# Shaping a minibinder against a DUF305 protein

The target is a DUF305 domain-containing protein from Actinomycetes.

Target sequence: MAGCGTSSSTSEPPAPTSEAVQVSTTHNAADVMYLQMMIAHHGQGLELVQLAGTRAQQEEIKTLAAAVQATQDDEVTMMRSWLDTWSKPAAVDHDPAAHAEHGGLPATGPEQIAALRDATVTDFDRSFINLFVAHQHNAVEISQWEEERGKNPEVRDFARRVRESRADQIAQMLAYLNS

Starting minibinder: MLSEEEKEVIREVLEAMEPVIDELEAEVNRGVEPDKGGAKDAYERHKRLHRILRELYKVYYKLAEML

A model of the two together, with the target as the first chain:
């Protein structure tokens, strides 16, 4: 049985499966917090790319936004299923002690999303890239933290793939700003 | 274990940190805007500011724990 459409992989078993369904039970607080933070982060990112899907002028930006939307929808589904497997809530923990180790998340919040929504036709593409590069860089930083602090092998491997793919997207978007 | 006087000093430090953190957070949240140095230089500046903000938050939350 070959798995398709998942971002999970394993180096142990010879038969690949749908890794999105199975996560090992070993985990720590960093694994849980990473998934919770990334679900919230993806929700904000999905709002941005949905705006770009309708508002962007450049075809390259529309194509990037569509690809990101599809990938991040799948990732949210997988991350929620992993938290459910551990009987953990999807909501972010607001305890100050939980934040002391990772330093918080500079958020793409409602104010930034509203400003992008209100951008003029001529300003939209640049404003989107400026904001979305910053948004994806935050995902790079959080993923590095999980790779250093997490215990669960599937979550750490996911974090590595997120870090690598978001770094590639950033490089692509920076090329657009120079054009 | 902290005296009331020591806790008050910590509260004063946290209050002094808040407007600095707020200003830096606003700058980070404005995103990456290229200048004459180009988009790569703007991104490098953004990464530095992002790291500084995270370190400030780490200190802030660590002090808040002590109260």
């Amino acid at each position: 049985m070959a798995g398709c459409g998942t971002s999970s992989s394993t180096s142990e078993p010879p038969a690949p499966t749908s890794e999105a369904v199975q996560v090992s039970t070993t985990h720590n607080a960093a694994d849980v917090m990473y998934l919770q933070m990334m679900i919230a982060h993806h929700g904000q990112g999905l709002e941005l790319v949905q705006l770009a899907g309708t508002r962007a002028q450049q075809e390259e930006i529309k194509t990037l936004a569509a690809a990101v939307q599809a990938t991040q929808d799948d990732e949210v589904t997988m991350m929620r299923s992993w938290l459910d497997t551990w009987s953990k809530p999807a909501a972010v923990d607001h305890d100050p002690a939980a934040h002391a180790e990772h330093g918080g998340l500079p958020a793409t919040g409602p104010e930034q999303i509203a400003a992008l929504r209100d951008a003029t036709v001529t300003d939209f593409d640049r404003s989107f890239i400026n904001l979305f590069v910053a948004h994806q860089h935050n995902a790079v930083e959080i993923s590095q933290w999980e790779e250093e602090r997490g215990k669960n092998p599937e979550v750490r491997d996911f974090a590595r793939r997120v870090r690598e793919s978001r770094a590639d997207q950033i490089a692509q978007m920076l090329a657009y700003l120079n054009s | 274990m902290l005296s009331e006087e020591e806790k008050e000093v910590i509260r004063e430090v946290l209050e002094a940190m808040e407007p600095v953190i707020d200003e830096l957070e606003a700058e980070v949240n404005r995103g990456v805007e290229p200048d004459k140095g180009g988009a790569k230089d703007a991104y490098e500046r953004h990464k530095r500011l992002h790291r500084i903000l995270r370190e400030l938050y780490k200190v802030y939350y660590k002090l808040a724990e002590m109260l």

Every structure and binding outcome here comes from prediction, and nothing has been measured.

## The second helix and the target loop around P106

Round 1 makes H46M/Y57R/E65A in the binder's second helix, and the predicted effect is positive. M46 keeps the histidine's contact with target A134 and also reaches H137. Where Y57 simply rests against target G103, R57 donates a hydrogen bond to its backbone and lies along P106. A65 settles against target P96 and A97, a nonpolar patch that plausibly suits alanine better than glutamate. No one mutation can take the credit, and all three enter the baseline, the best design so far.

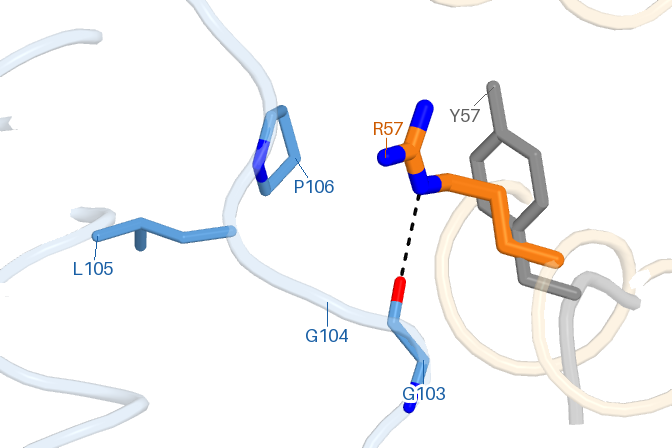
Y57R beside target G103 to P106, with the old side chain in gray, the new one in orange and target residues in blue. These views use one predicted model apiece and draw its polar contacts as dashes; a bond that most other predictions lack is treated as absent in the text.

Round 2 tries H50S, and predicted affinity is about the same. Binder H50 touches target H137 and E141 and hydrogen-bonds to N138, whereas the small serine hydrogen-bonds to E141. One polar interaction may be standing in for another. The baseline keeps H50.

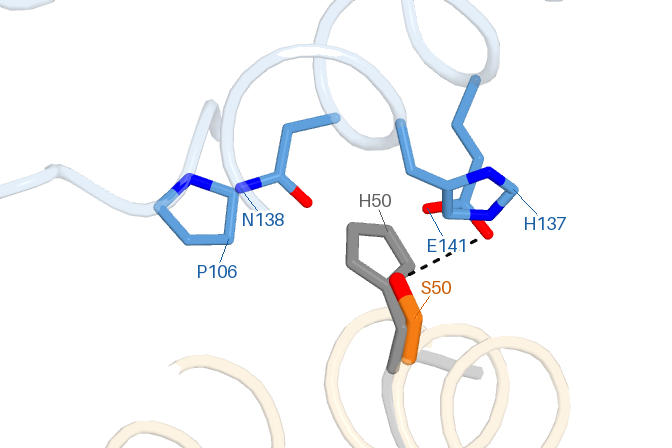
H50S with target P106, H137, N138 and E141.

In round 3, Y43M/L53E/Y61W is predicted to weaken binding. M43 still meets target I170 and L174 but gives up the tyrosine's contacts with V133 and H137. E53 stays against target P106, placing a charge where leucine offers a nonpolar surface. W61 keeps the tyrosine's neighbors and adds a hydrogen bond to the backbone of target G103. Either of the first two changes could outweigh that gain, and the set is dropped.

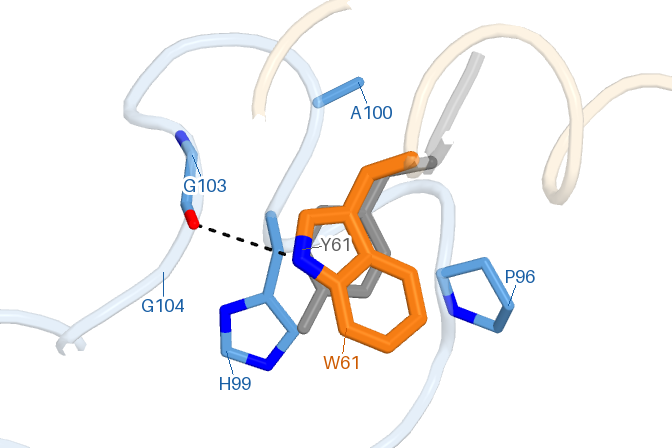
Y61W among target P96, H99, A100 and G103.

## The first helix and the connecting loop

With E25K/G31K/L53I, round 4 ranks worse than the baseline. K25 comes against target A107, which the glutamate only grazes, and K31 forms a new salt bridge with target D123. However, I53 loses the leucine's contact with target P106, and binder R54 loses its hydrogen bond to the backbone of target H102. A new salt bridge does not guarantee a better design, and none of these mutations is kept.

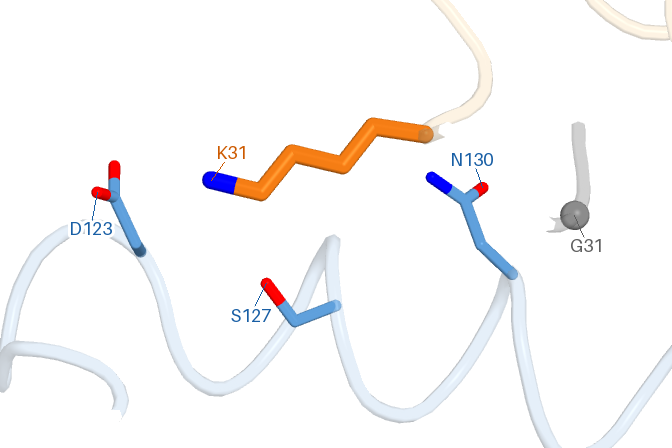
G31K near target D123, S127 and N130, with the old binder overlaid on the new pose.

Round 5, N29L/M46F/R57G, leaves the ranking essentially unchanged. L29 trades the asparagine's contact with target L131 for P106 and Q112, while F46 meets target A134 and H137 just as methionine does. G57 gives up the arginine's hydrogen bond and nearly all its contact. Gains and losses may cancel, or each change may matter little. The baseline stands.

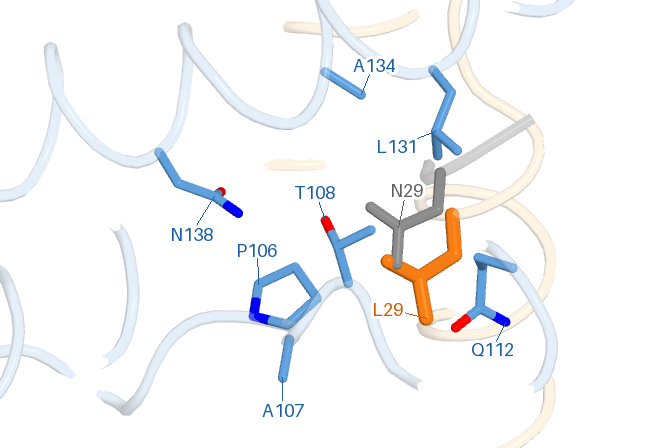
N29L with target P106, A107, Q112 and L131.

Round 6 introduces V28F/V32T/A39I, and the design is predicted to bind more tightly. V28 hardly reaches the target, but the larger F28 spans target P106, A134 and N138, probably filling unused space between loop and helix. T32 exchanges the valine's contact with target L174 for V133 and a hydrogen bond to N130. I39 retains target L177 but leaves L174. All three join the baseline, even though binder Y43 loses its hydrogen bond to target H137.

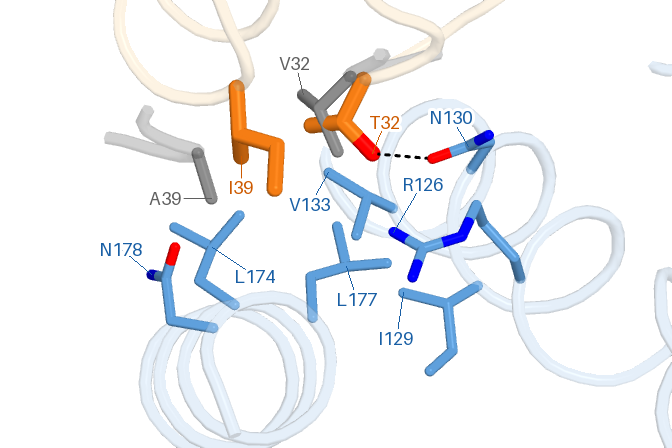
V32T and A39I with target N130, V133, L174 and L177.

## The target patch from P96 to G103

For R57G/Y61H/K62F in round 7, predicted affinity is far lower. Binder Y61 nestles among target P96, H99, A100 and G103, whereas H61 meets only A97. G57 loses the arginine's hold on target G103 and the L105 backbone, and F62, replacing a peripheral lysine, finds no lasting partner. The binder shifts, and its F28 parts from target P106 and N138. Since R57G also appears in the neutral round 5, losing Y61 is the stronger suspect, though the backgrounds differ. The set is discarded.

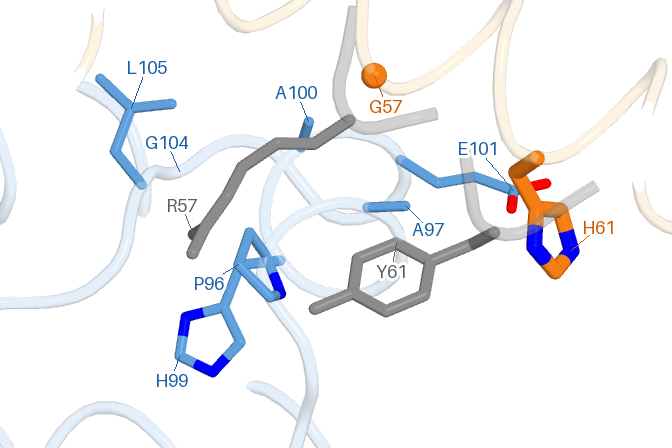
Y61H and R57G near target P96, A97, H99, A100 and L105.

Round 8 combines A26S/M46W/Y61L and ranks far worse, so the baseline holds. The prediction cannot place this binder reliably, leaving no new contacts to interpret. Tryptophan might crowd the methionine's site at target V133, A134 and H137, or leucine might be a poor substitute for the tyrosine ring, but both ideas are conjecture.

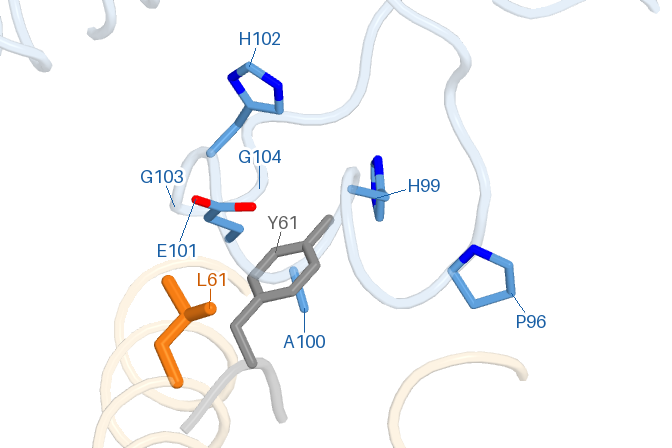
Y61L with target P96 and H99 to G104.

## The rim near target N130 and Q112

Round 9 makes G31T alone, and the predicted effect is strongly negative. The glycine only brushes target N130 and A134, and threonine makes no stable contact. Elsewhere, binder F28 loses target P106, and binder N29 loses target Q112 and its hydrogen bond to the A107 backbone. Glycine allows backbone shapes that other residues disfavor, so the binder's loop may need it to position the first helix. G31 stays.

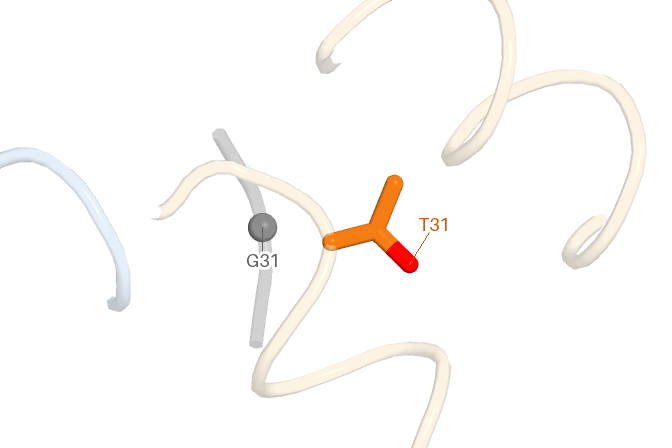
G31T with the old binder overlaid on the new pose and no target residue near enough to draw.

In round 10, A26R is predicted to strengthen binding. The alanine lies at the fringe of target Q112, and the arginine only skims target E111. Attraction to that glutamate is plausible, but the contacts do not explain the gain. R26 is carried into the baseline.

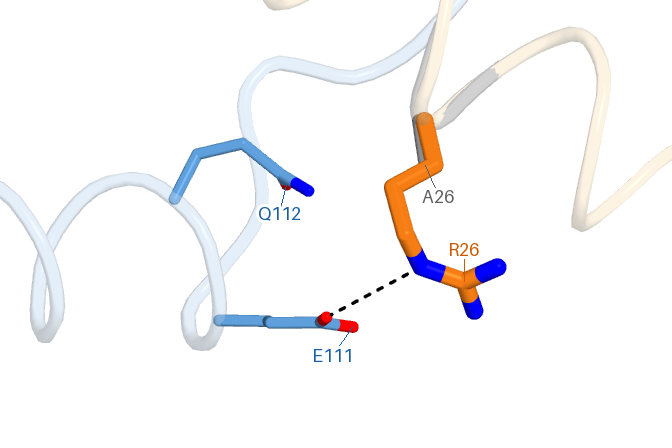
A26R beside target E111 and Q112.

## Along the target loop from E101 to A107 and the neighboring helix

Round 11 brings N29Q/M46V/R57L, and the design is predicted to bind much more weakly. Q29 keeps the hydrogen bond to the target A107 backbone and adds one to Q112, but loses L131. The shorter V46 no longer reaches target V133, and L57 retains target G103 without P106. Valine is also a poorer helix former than methionine. The blame cannot be divided from this round alone, and all three are rejected.

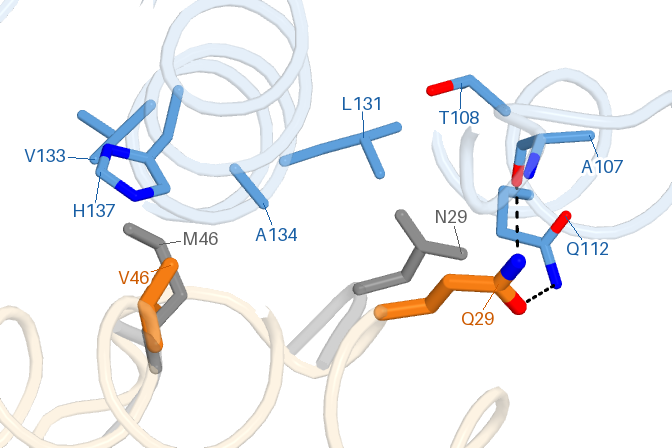
N29Q and M46V with target A107, Q112, L131, V133, A134 and H137.

E25Q, in round 12, gives lower predicted affinity. Both side chains hydrogen-bond to the target A107 backbone, and glutamine adds contact with P106. Meanwhile binder N29 loses target L131, and binder T32 loses target L177. The local contacts offer no explanation, so the cost may lie in the missing charge or in those more distant changes. E25 remains.

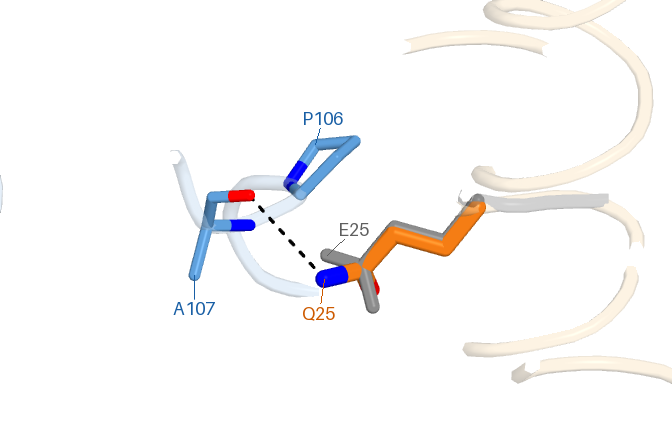
E25Q next to target P106 and A107.

Round 13 tests F28H/G31I/E33N, with a strongly negative predicted effect. H28 stays against target P106 and A134 and now hydrogen-bonds to N138. I31 reaches target N130 and V133, while N33 loses the glutamate's faint contact with N130. Binder T32 and M46 both lose target V133, suggesting that isoleucine displaces them. Given round 9, removing glycine could be enough to explain the result, although a more polar ring at position 28 may contribute. Nothing is kept.

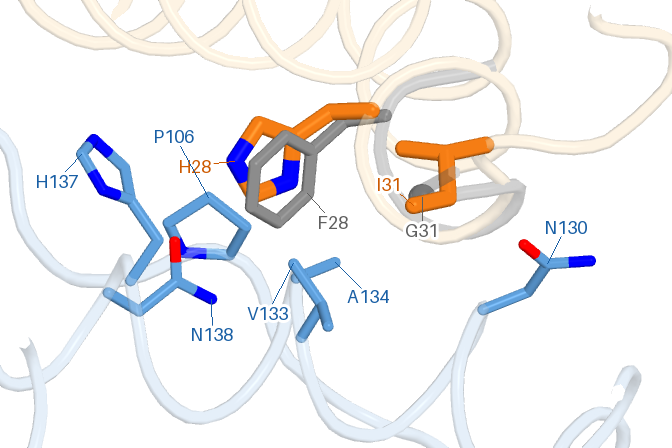
F28H and G31I with target P106, N130, V133, A134 and N138.

Round 14 makes K58R, and the predicted effect is neutral. Both long, positive side chains lie along target E101, H102 and G103. Arginine adds a hydrogen bond to the E101 backbone, perhaps worth little because water can satisfy the same group. The baseline retains K58.

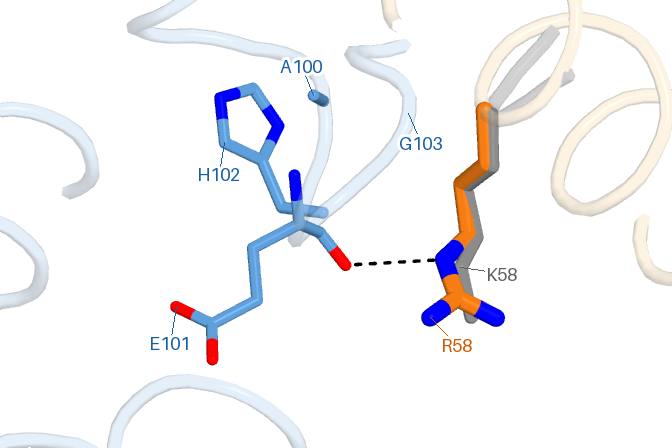
K58R along target A100 to G103.

Round 15 takes N29Q by itself, and predicted affinity is far lower. Glutamine still touches target Q112 and L131, but its hydrogen bond moves from the A107 backbone to Q112. Binder E25 also loses its bond to target A107, and binder F28 loses target P106. The longer amide may disturb the seating of the first helix, and could account for round 11 as well. Its own bond to A107 survives in that round, so the shared loss of the E25 bond is a more consistent clue. N29 stays.

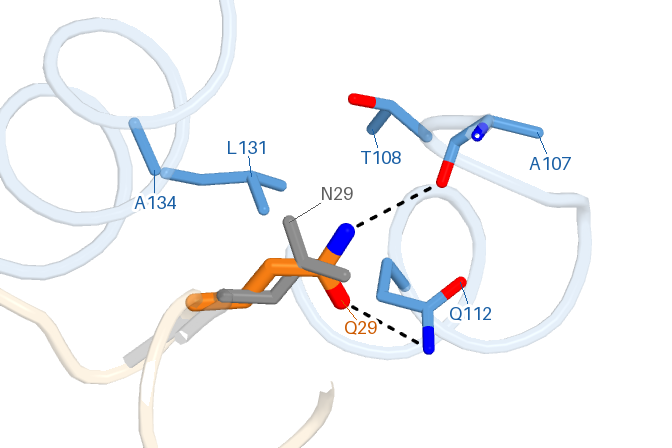
N29Q with target A107, T108, Q112, L131 and A134.

## The whole interface

The best design is the baseline from round 10, carrying A26R/V28F/V32T/A39I/H46M/Y57R/E65A. It ranks far better than the start, and its interface is predicted with confidence.

Final minibinder: MLSEEEKEVIREVLEAMEPVIDELEREFNRGTEPDKGGIKDAYERMKRLHRILRELRKVYYKLAAML

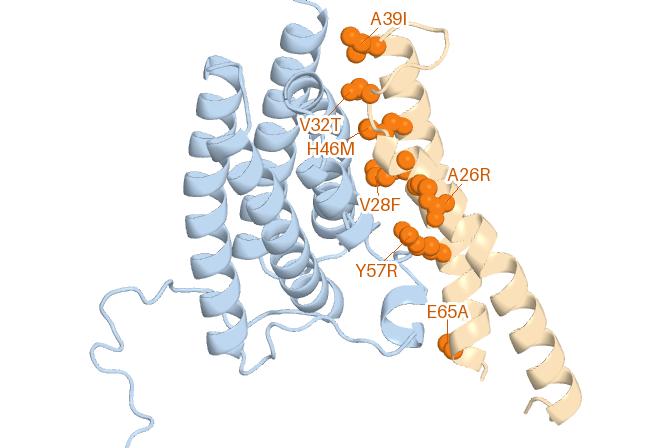
The final complex, with the target in pale blue, the binder in pale orange and side chains that differ from the start as orange spheres.

On the binder's first helix, the predictions favor glutamate at 25 and asparagine at 29, both bonding to the target A107 backbone, and arginine at 26. Single mutations support these choices, along with glycine at loop position 31. A large nonpolar ring at 28 and a small hydrogen-bonding side chain at 32 are favored as part of a group.

On the second helix, the favored design covers target V133, A134, I170, L174 and L177 with the largely hydrophobic I39, Y43 and M46. Binder position 50 accepts polar histidine or serine, and 58 accepts either lysine or arginine. Binder R57 follows the target loop, though it may be dispensable. Near target P96, the predictions favor tyrosine at 61 with small alanines at 64 and 65, but none of these is tested alone.

The predictions argue most clearly against replacing binder G31 or putting glutamine at 25 or 29, and more tentatively against changing Y43, L53 or Y61. They give little reward for an added hydrogen bond or salt bridge when existing contacts are lost along the way.